Mutations of an antibody Fv modelled against ribosomal protein S16

The target is ribosomal protein S16 from Vermamoeba vermiformis: MPAKKIIIRFERIGRYKAPLYNVVVVKGNKKHHTKFYSKIGLYVPLYTNRFFFMNLKELSFWLSRGAQIRGRLSKLIINLLSFN

The starting design is an antibody Fv with heavy and light variable domains: VH: DVQLQESGPSLVKPSQTLSLTCSVTGDSITSDSWSWIRKFPGNRLEYMGYVSSSGSTYYNPSLKSRISITRDTSKNQYYLDLNSVTTEDTATYYCANEDLDYWGQGTLVTVSA VL: DIVLTQSPATLSVTPGNSVSLSCRASQSVGTKLHWYQQKSHESPRLLIKYFLLRDSGIPSRFSGSGSGTDFTLSINSVETEDFGMYFCQQSKSSNLTFGGGTKLEIK

The two are predicted to dock like this:
């Protein structure tokens, strides 16, 4: 019955004025550069034609484990899914 | 907080026009597309069509010769007209937004002589 | 039209057990498969959008999976409030269609 809180969010890995984000699965309300369970995507907002990759199989797995998507990542995932 | 409410007659005679109103509160009807859906006895759902934010319409091909969806932006309402009804049009009618995540409560319309 | 076939038509379950509901599409709908719950005397309630995303306020015991033509709604540890009708719906074509439904009932 452990109620582990599983969060799917961005982890910034780019430099100033060069944003680059991992999509990571983490335990609870972990902040800033903690260990994560999995990296399931990549977002490069300033890349030509904006690059957003999401491993949907991994996303499905973690959502079935009760994971919650945080922040504006939610809208980006919806947009990605609406074009398929 | 968007809310939708259907209104209109609960009984319509065959060959007449079924006319329903959907009143929308909590958002302007020009900011979304608005749909009509019906549920037949026996739990079969049928998508009927929509009116878009620009006023364009889409109609289910099975209904295209009989259906009209219109709106009145000043009243924040949109409407269903279904012509030449038969007893097979007896159903619960719902209004809903574009993403079908906001629904009205539904109104049962019986078509009977 | 894209036909959505749901199975089983009725699923009897004891509260606390887990269930899976199936929806098969006659042609690929990509990711554009959605799940609704409808209880007696209520309007449909969106549960899962784009086959895998829970709508706001939906408990985590609900999850979706699948791809293309074969989709599953899973309910872990069914609660008494979960009994009712479940429908799948596709938005791949402008002529949106619904499945015939699965009734989830107490065993």
């Amino acid at each position: 019955m452990p109620a582990k809180k599983i969060i799917i969010r961005f982890e910034r890995i780019g430099r100033y004025k060069a944003p680059l984000y991992n999509v990571v699965v983490v335990k609870g309300n972990k902040k800033h550069h903690t260990k994560f369970y999995s990296k399931i995507g990549l977002y490069v907002p300033l890349y030509t034609n904006r690059f957003f990759f999401m491993n949907l199989k991994e996303l499905s797995f973690w959502l079935s484990r009760g994971a919650q998507i945080r922040g504006r990542l939610s809208k980006l995932i919806i947009n990605l899914l609406s074009f398929n | 907080d968007v809310q939708l409410q259907e209104s209109g007659p609960s009984l319509v005679k065959p060959s007449q026009t079924l006319s329903l109103t959907c009143s929308v509160t909590g958002d302007s009807i020009t900011s979304d597309s608005w749909s009509w859906i019906r549920k037949f006895p026996g739990n079969r759902l049928e998508y009927m069509g929509y009116v878009s934010s620009s006023g364009s319409t889409y109609y289910n091909p099975s209904l295209k010769s009989r259906i009209s969806i219109t709106r009145d932006t000043s009243k924040n309402q949109y409407y269903l007209d279904l012509n030449s009804v038969t007893t097979e049009d007896t159903a619960t009618y719902y209004c809903a937004n574009e993403d079908l995540d906001y629904w009205g409560q539904g109104t049962l319309v019986t078509v009977s002589a | 039209d894209i036909v959505l076939t749901q199975s089983p038509a009725t699923l009897s379950v004891t509260p606390g057990n887990s269930v899976s509901l199936s929806c098969r599409a006659s042609q690929s709908v990509g990711t554009k498969l959605h799940w609704y719950q409808q209880k007696s005397h209520e309007s449909p309630r969106l549960l899962i959008k784009y086959f895998l995303l829970r709508d706001s306020g939906i408990p985590s015991r609900f999850s979706g999976s699948g791809s293309g033509t074969d989709f599953t709604l899973s309910i872990n540890s069914v609660e008494t409030e979960d009994f009712g009708m479940y429908f799948c719906q596709q938005s791949k074509s402008s002529n949106l269609t619904f499945g015939g439904g699965t009734k989830l009932e107490i065993k």

Residues are numbered sequentially along each chain, with no antibody numbering scheme. All structures and binding effects described here are computed, and none is measured.

The site lies toward the target's C terminus, where helices present L59, S60, L63, S64, I77, I78, L81 and S82, beside the loop residues A67 and N84. The starting design meets it through the light chain. In CDR-L1, light T31 and K32 hydrogen bond to the backbone of target L81 and S82, respectively. In CDR-L2, light Y50, L52 and L53 lie against the helices, while light R54 bonds to the target backbone. From the framework, light K49 touches target I78 and light S63 touches target S64.

(1) The first mutant combines heavy S53K in CDR-H2 with heavy E98K in CDR-H3. Neither original residue has a stable contact with the target. Next to the starting design, the mutant is predicted to bind better, and both mutations are kept. Neither lysine settles against the target, so the contacts leave the gain unexplained.

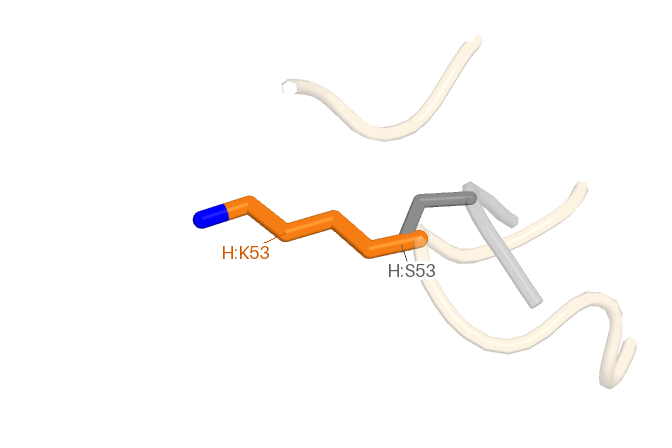
Heavy S53K, with no target residue near enough to draw, in the colours of all close-ups: old side chain gray, new one orange, target blue. These views use one predicted model apiece and draw its polar contacts as dashes; the text goes by what most predictions agree on, which may be fewer bonds.

(2) Light Y50R replaces a ring resting on target L81 and S82, and light R54V replaces the arginine bonded to the backbone of target L63 and A67. In this binder, the pair sharply reduces predicted binding and is dropped. The complex cannot be modelled reliably. Charge beside a leucine may be costly, and a valine side chain cannot form hydrogen bonds.

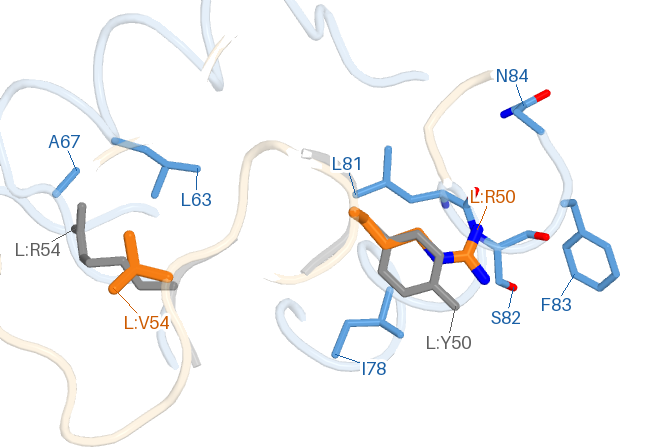
Light Y50R and R54V, overlaid on the earlier pose, with target L63, A67, L81 and S82.

(3) Light Y50L, L52N and L53R alter CDR-L2 together. Y50 contacts target L81 and S82, L52 contacts L59, S60, L63 and L81, and L53 contacts I77, I78 and L81. The computed effect on binding is strongly detrimental, and the mutant is set aside. Its placement is uncertain, plausibly because two polar side chains now face a hydrophobic surface that offers them few partners.

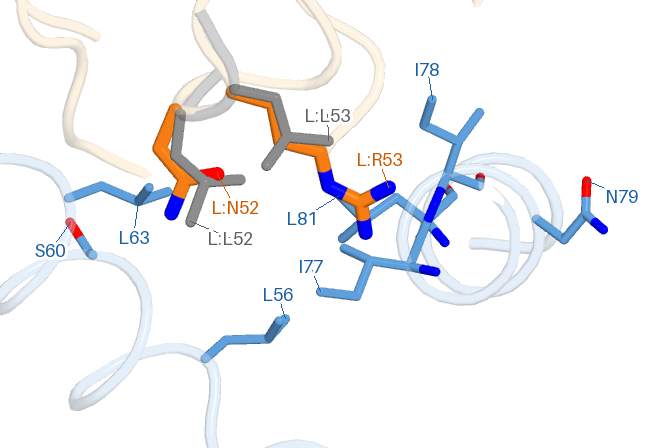
Light L52N and L53R, overlaid on the earlier pose, with target S60, L63, I77, I78 and L81.

(4) Light V29F enlarges a CDR-L1 residue that grazes target N84, while light R54L replaces the arginine bonded to target L63 and A67. Next to the best design so far, this mutant is predicted to bind worse and is not retained. F29 still only grazes N84, and light T31 gains contact with it, but L54 has no lasting contact. Losing the arginine's hydrogen bonds is the likeliest cause.

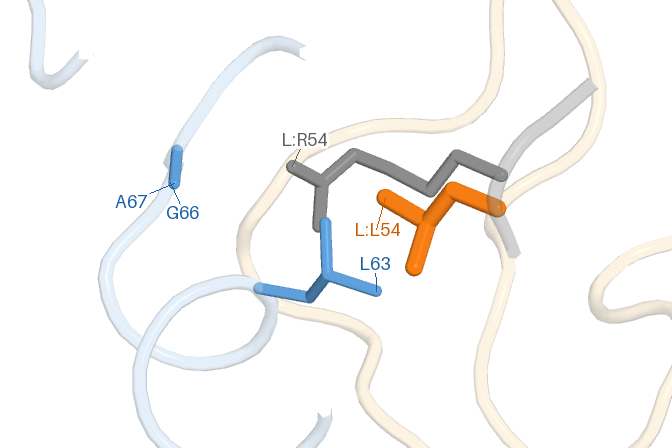
Light R54L with target L63, G66 and A67.

(5) Light G30R adds a side chain where glycine just brushes target N84, and light F51Y adds a hydroxyl to a ring with no stable target contact. Together they boost predicted binding, and both are carried forward. R30 lies against N84 and hydrogen bonds to its backbone, while Y51 lightly touches target L56 and L81. N84 ends the modelled chain, so its carboxylate may suit an arginine, although the gain cannot be assigned to either mutation alone.

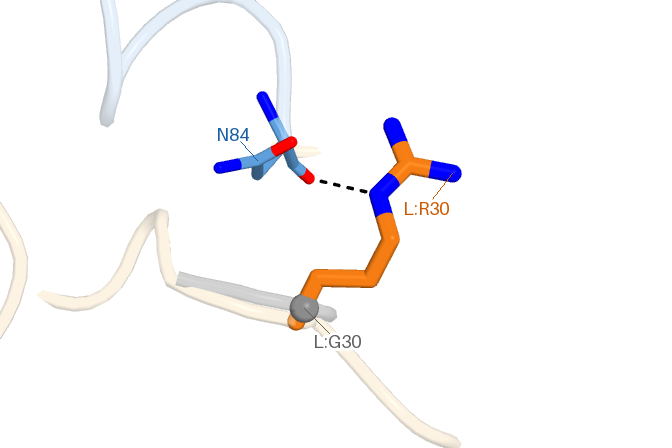
Light G30R with target N84.

(6) Light T31K changes the residue that touches target L81 and bonds to its backbone, and light L53N changes the leucine against target I77, I78 and L81. Their effect on modelled binding is highly unfavorable, so neither is kept. No dependable pose emerges. Asparagine probably covers the hydrophobic patch poorly, and lysine may be too long to reproduce the threonine's close fit.

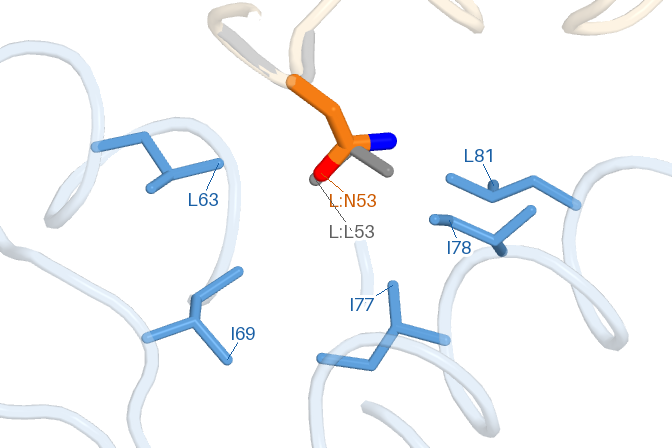
Light L53N, overlaid on the earlier pose, with target L63, I69, I77, I78 and L81.

(7) Light R30Y and R54W put aromatic rings in place of two arginines, one bonded to the backbone of target N84 and the other to that of L63 and A67. The mutant is expected to bind far worse than the best design so far and is discarded. Its position on the target is unresolved. Rigid rings presumably cannot match arginine's flexible reach toward backbone oxygens.

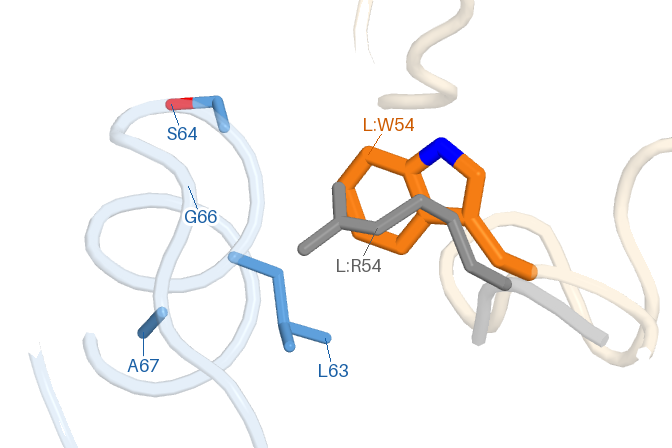
Light R54W with target L63, S64, G66 and A67.

(8) Light R30Q shortens and neutralizes the residue bonded to target N84, and light Y50F removes the hydroxyl from the ring on target L81 and S82. In this binder, the two reduce predicted binding and are not adopted. F50 keeps both contacts, but Q30 only skims N84. Light K32 also loses its hydrogen bond and packing with target S82, and light L52 leaves target S60. Either mutation could be loosening the neighbouring contacts.

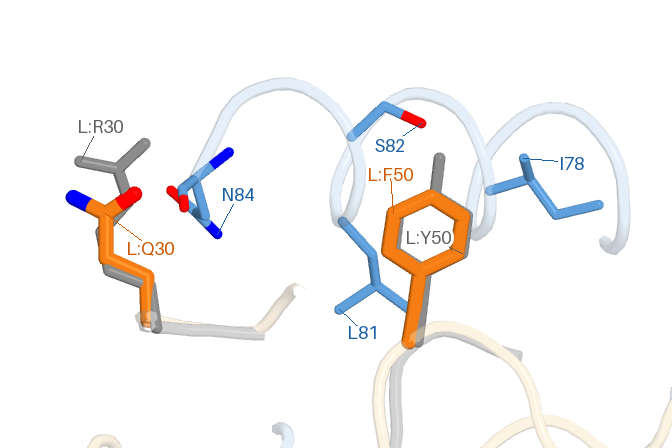
Light Y50F and R30Q with target I78, L81, S82 and N84.

(9) Light L52F enlarges the leucine on target L59, S60 and L63. It comes with heavy S31N in CDR-H1 and light S93T in CDR-L3, where neither serine has a steady target contact. The predicted effect is severely detrimental, and all three are dropped. F52 keeps the leucine's partners and adds target L81, the other two remain out of contact, and light R30 stops packing against target N84. The larger ring may shift the binder, though the contacts hardly explain so large a loss.

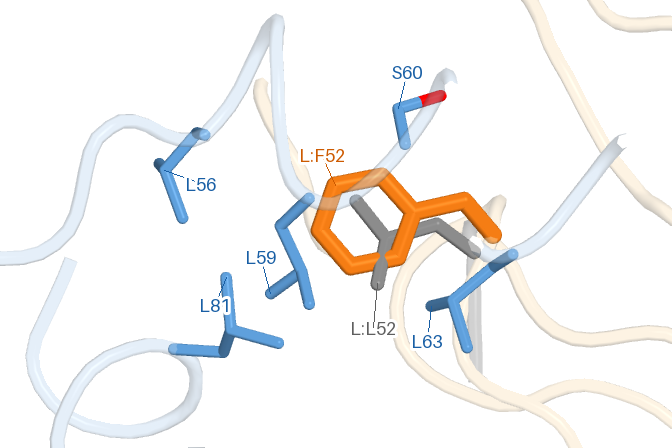
Light L52F with target L56, L59, S60, L63 and L81.

(10) Light R30A, L52K and R54I replace, respectively, the residues engaging target N84, the L59, S60 and L63 patch, and the L63 and A67 backbone. Against the best design so far, computed binding is far worse, and the mutant is rejected. The model gives no trustworthy arrangement. Removing two hydrogen-bonding side chains while placing a charge among leucines probably weakens several parts of the interface at once.

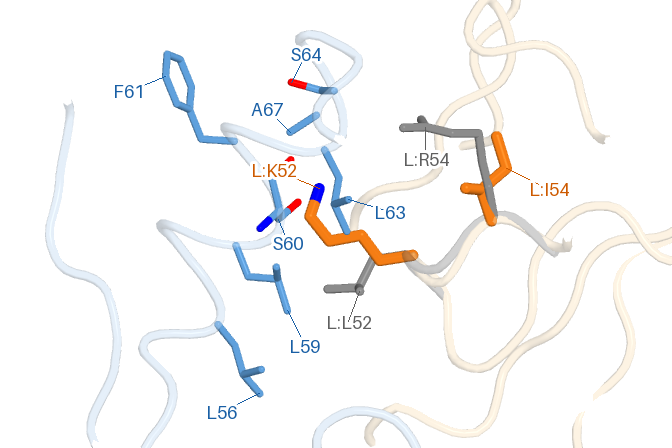
Light L52K and R54I, overlaid on the earlier pose, with target L59, S60, L63 and A67.

(11) Light R30H, Y50Q and L53F alter the residue bonded to target N84, the ring on L81 and S82, and the leucine on I77, I78 and L81. The combination greatly reduces predicted binding and goes no further. Without a reliable pose, the cause is open: histidine has less reach, glutamine lacks a broad flat face, and phenylalanine adds bulk.

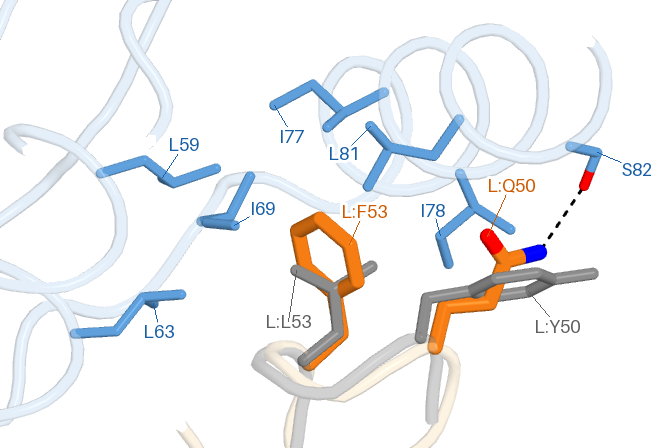
Light L53F and Y50Q with target I77, I78, L81 and S82.

(12) Light L53F is now paired with light T31M. The leucine contacts target I77, I78 and L81, and the threonine touches L81 and bonds to its backbone. The modelled effect is strongly unfavorable, and neither is retained. M31 touches target L56, L81 and N84 but lacks the hydrogen bond. F53 reaches target I69 and S74 and keeps I77 and I78, yet leaves L81, while light K32 stops packing on target S82. The wider contact apparently fails to compensate for a poorer fit around L81.

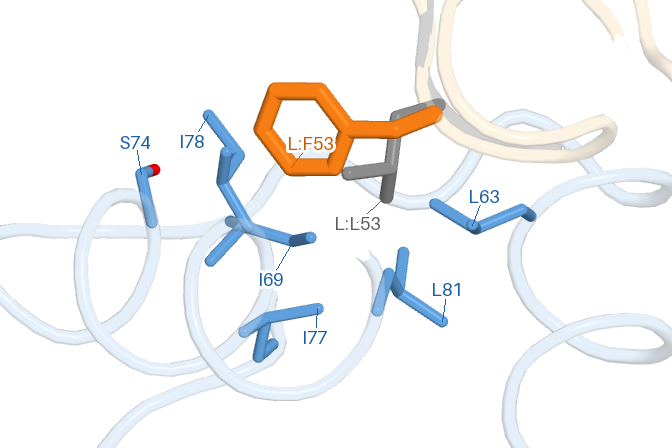
Light L53F with target I69, S74, I77, I78 and L81.

(13) Heavy S31N returns alongside heavy S54K in CDR-H2, both replacing serines with no stable target contact. The mutant is predicted to bind about as well as the best design so far, which stays unchanged. Neither new residue engages the target, although light T31 picks up target N84. This suggests that heavy S31N was not the main cause of the loss in mutant 9.

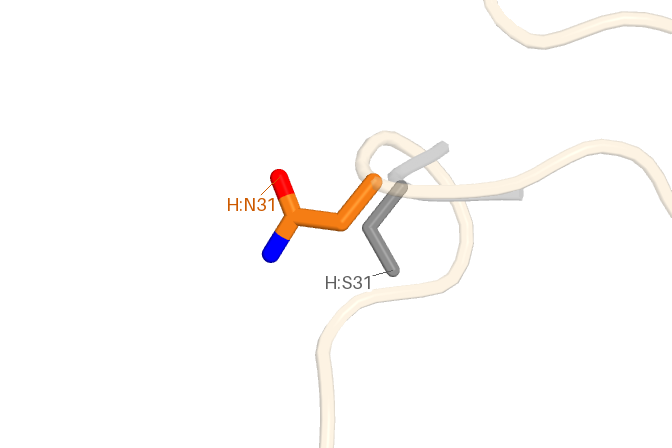
Heavy S31N, with no target residue near enough to draw.

(14) Light L53M changes the leucine on target I77, I78 and L81. It is joined by heavy D32R in CDR-H1 and light K92R in CDR-L3, at positions without steady target contact. In this binder, the three boost predicted binding and are carried forward. M53 keeps all the leucine's partners and adds target I69, whereas neither arginine makes a lasting contact. A flexible, unbranched side chain may reach I69 without giving up L81, as phenylalanine did, but the arginines may share the credit.

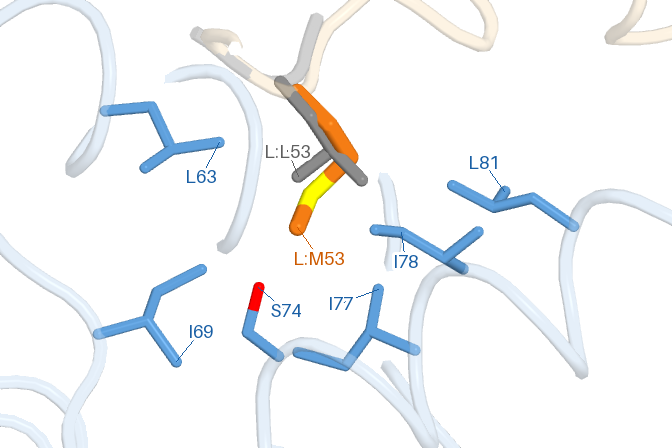
Light L53M with target I69, I77, I78 and L81.

(15) Light L52F and M53P replace the leucine on target L59, S60 and L63 and the methionine on I69, I77, I78 and L81. The effect on computed binding is very detrimental, and the pair is discarded. No pose is well supported. Proline lacks methionine's reach and may distort the loop, while phenylalanine at 52 also accompanied a large loss in mutant 9.

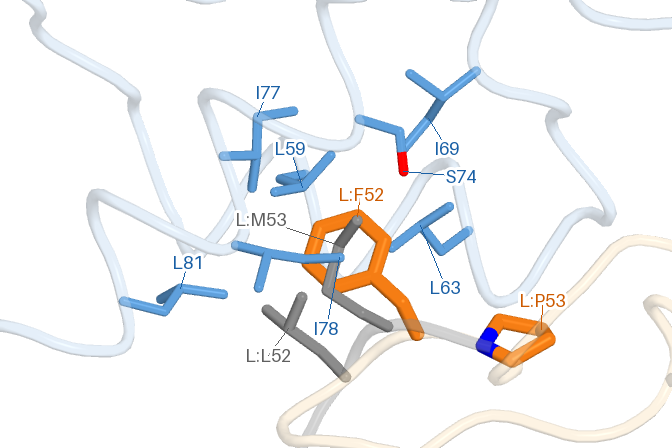
Light L52F and M53P, overlaid on the earlier pose, with target L59, L63, I69, I77, I78 and L81.

(16) Light R30T, T31V and Y51K change residues that, respectively, rest on target N84, bond to the backbone of L81, and graze L56 and L81. Next to the best design so far, this mutant is predicted to bind far worse and is dropped. Its pose is uncertain. Valine resembles threonine in shape but has no hydroxyl, so a lost hydrogen bond may contribute, as may the other two changes.

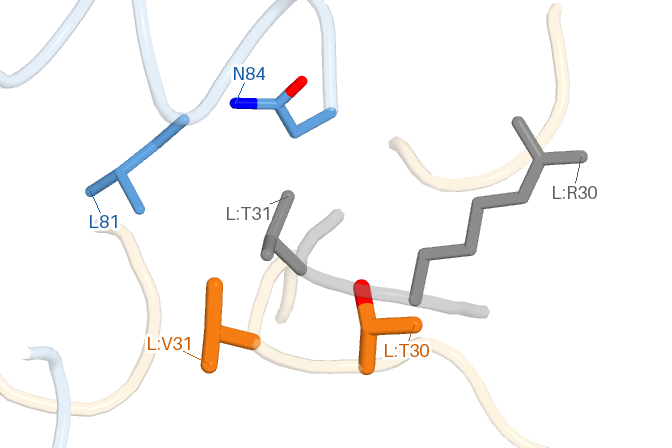
Light T31V and R30T with target L81 and N84.

The best design overall is mutant 14, carrying heavy D32R, S53K and E98K with light G30R, F51Y, L53M and K92R. It is predicted to bind far better than the starting design, and its interface is modelled with confidence.

Its sequence is: VH: DVQLQESGPSLVKPSQTLSLTCSVTGDSITSRSWSWIRKFPGNRLEYMGYVSKSGSTYYNPSLKSRISITRDTSKNQYYLDLNSVTTEDTATYYCANKDLDYWGQGTLVTVSA VL: DIVLTQSPATLSVTPGNSVSLSCRASQSVRTKLHWYQQKSHESPRLLIKYYLMRDSGIPSRFSGSGSGTDFTLSINSVETEDFGMYFCQQSRSSNLTFGGGTKLEIK

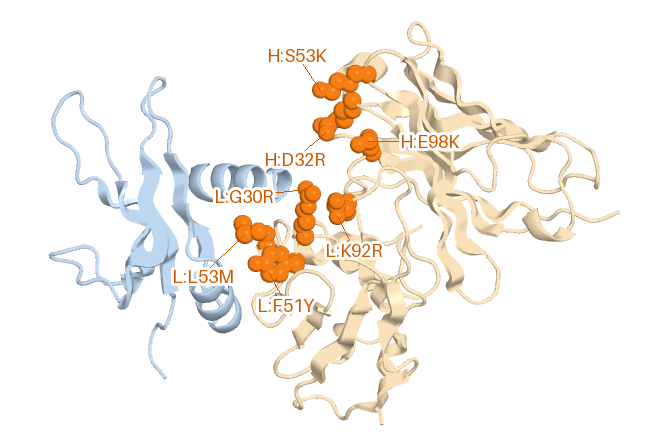
The final complex, with the target pale blue, the binder pale orange and the side chains that differ from the start as orange spheres.

The predictions favor a binder that covers this target's hydrophobic helical surface and hydrogen bonds to the backbone around it. At the centre, they favor leucine at light 52 against target L59, S60 and L63, methionine or leucine at light 53 against I77, I78 and L81, and tyrosine at light 50 against L81 and S82. At the edges, they favor arginine at light 54 for the L63 and A67 backbone, light T31 and K32 for the L81 and S82 backbone, and arginine at light 30 beside N84, although its hydrogen bond is absent from the final model.

The predictions disfavor polar, charged or aromatic residues at light 52 and 53, proline at 53, and every tested replacement of light R30, T31, Y50 and R54. Basic residues away from the interface accompany some predicted gains, but the contacts do not explain them. Since every mutant combines mutations, these preferences remain inferences about individual positions.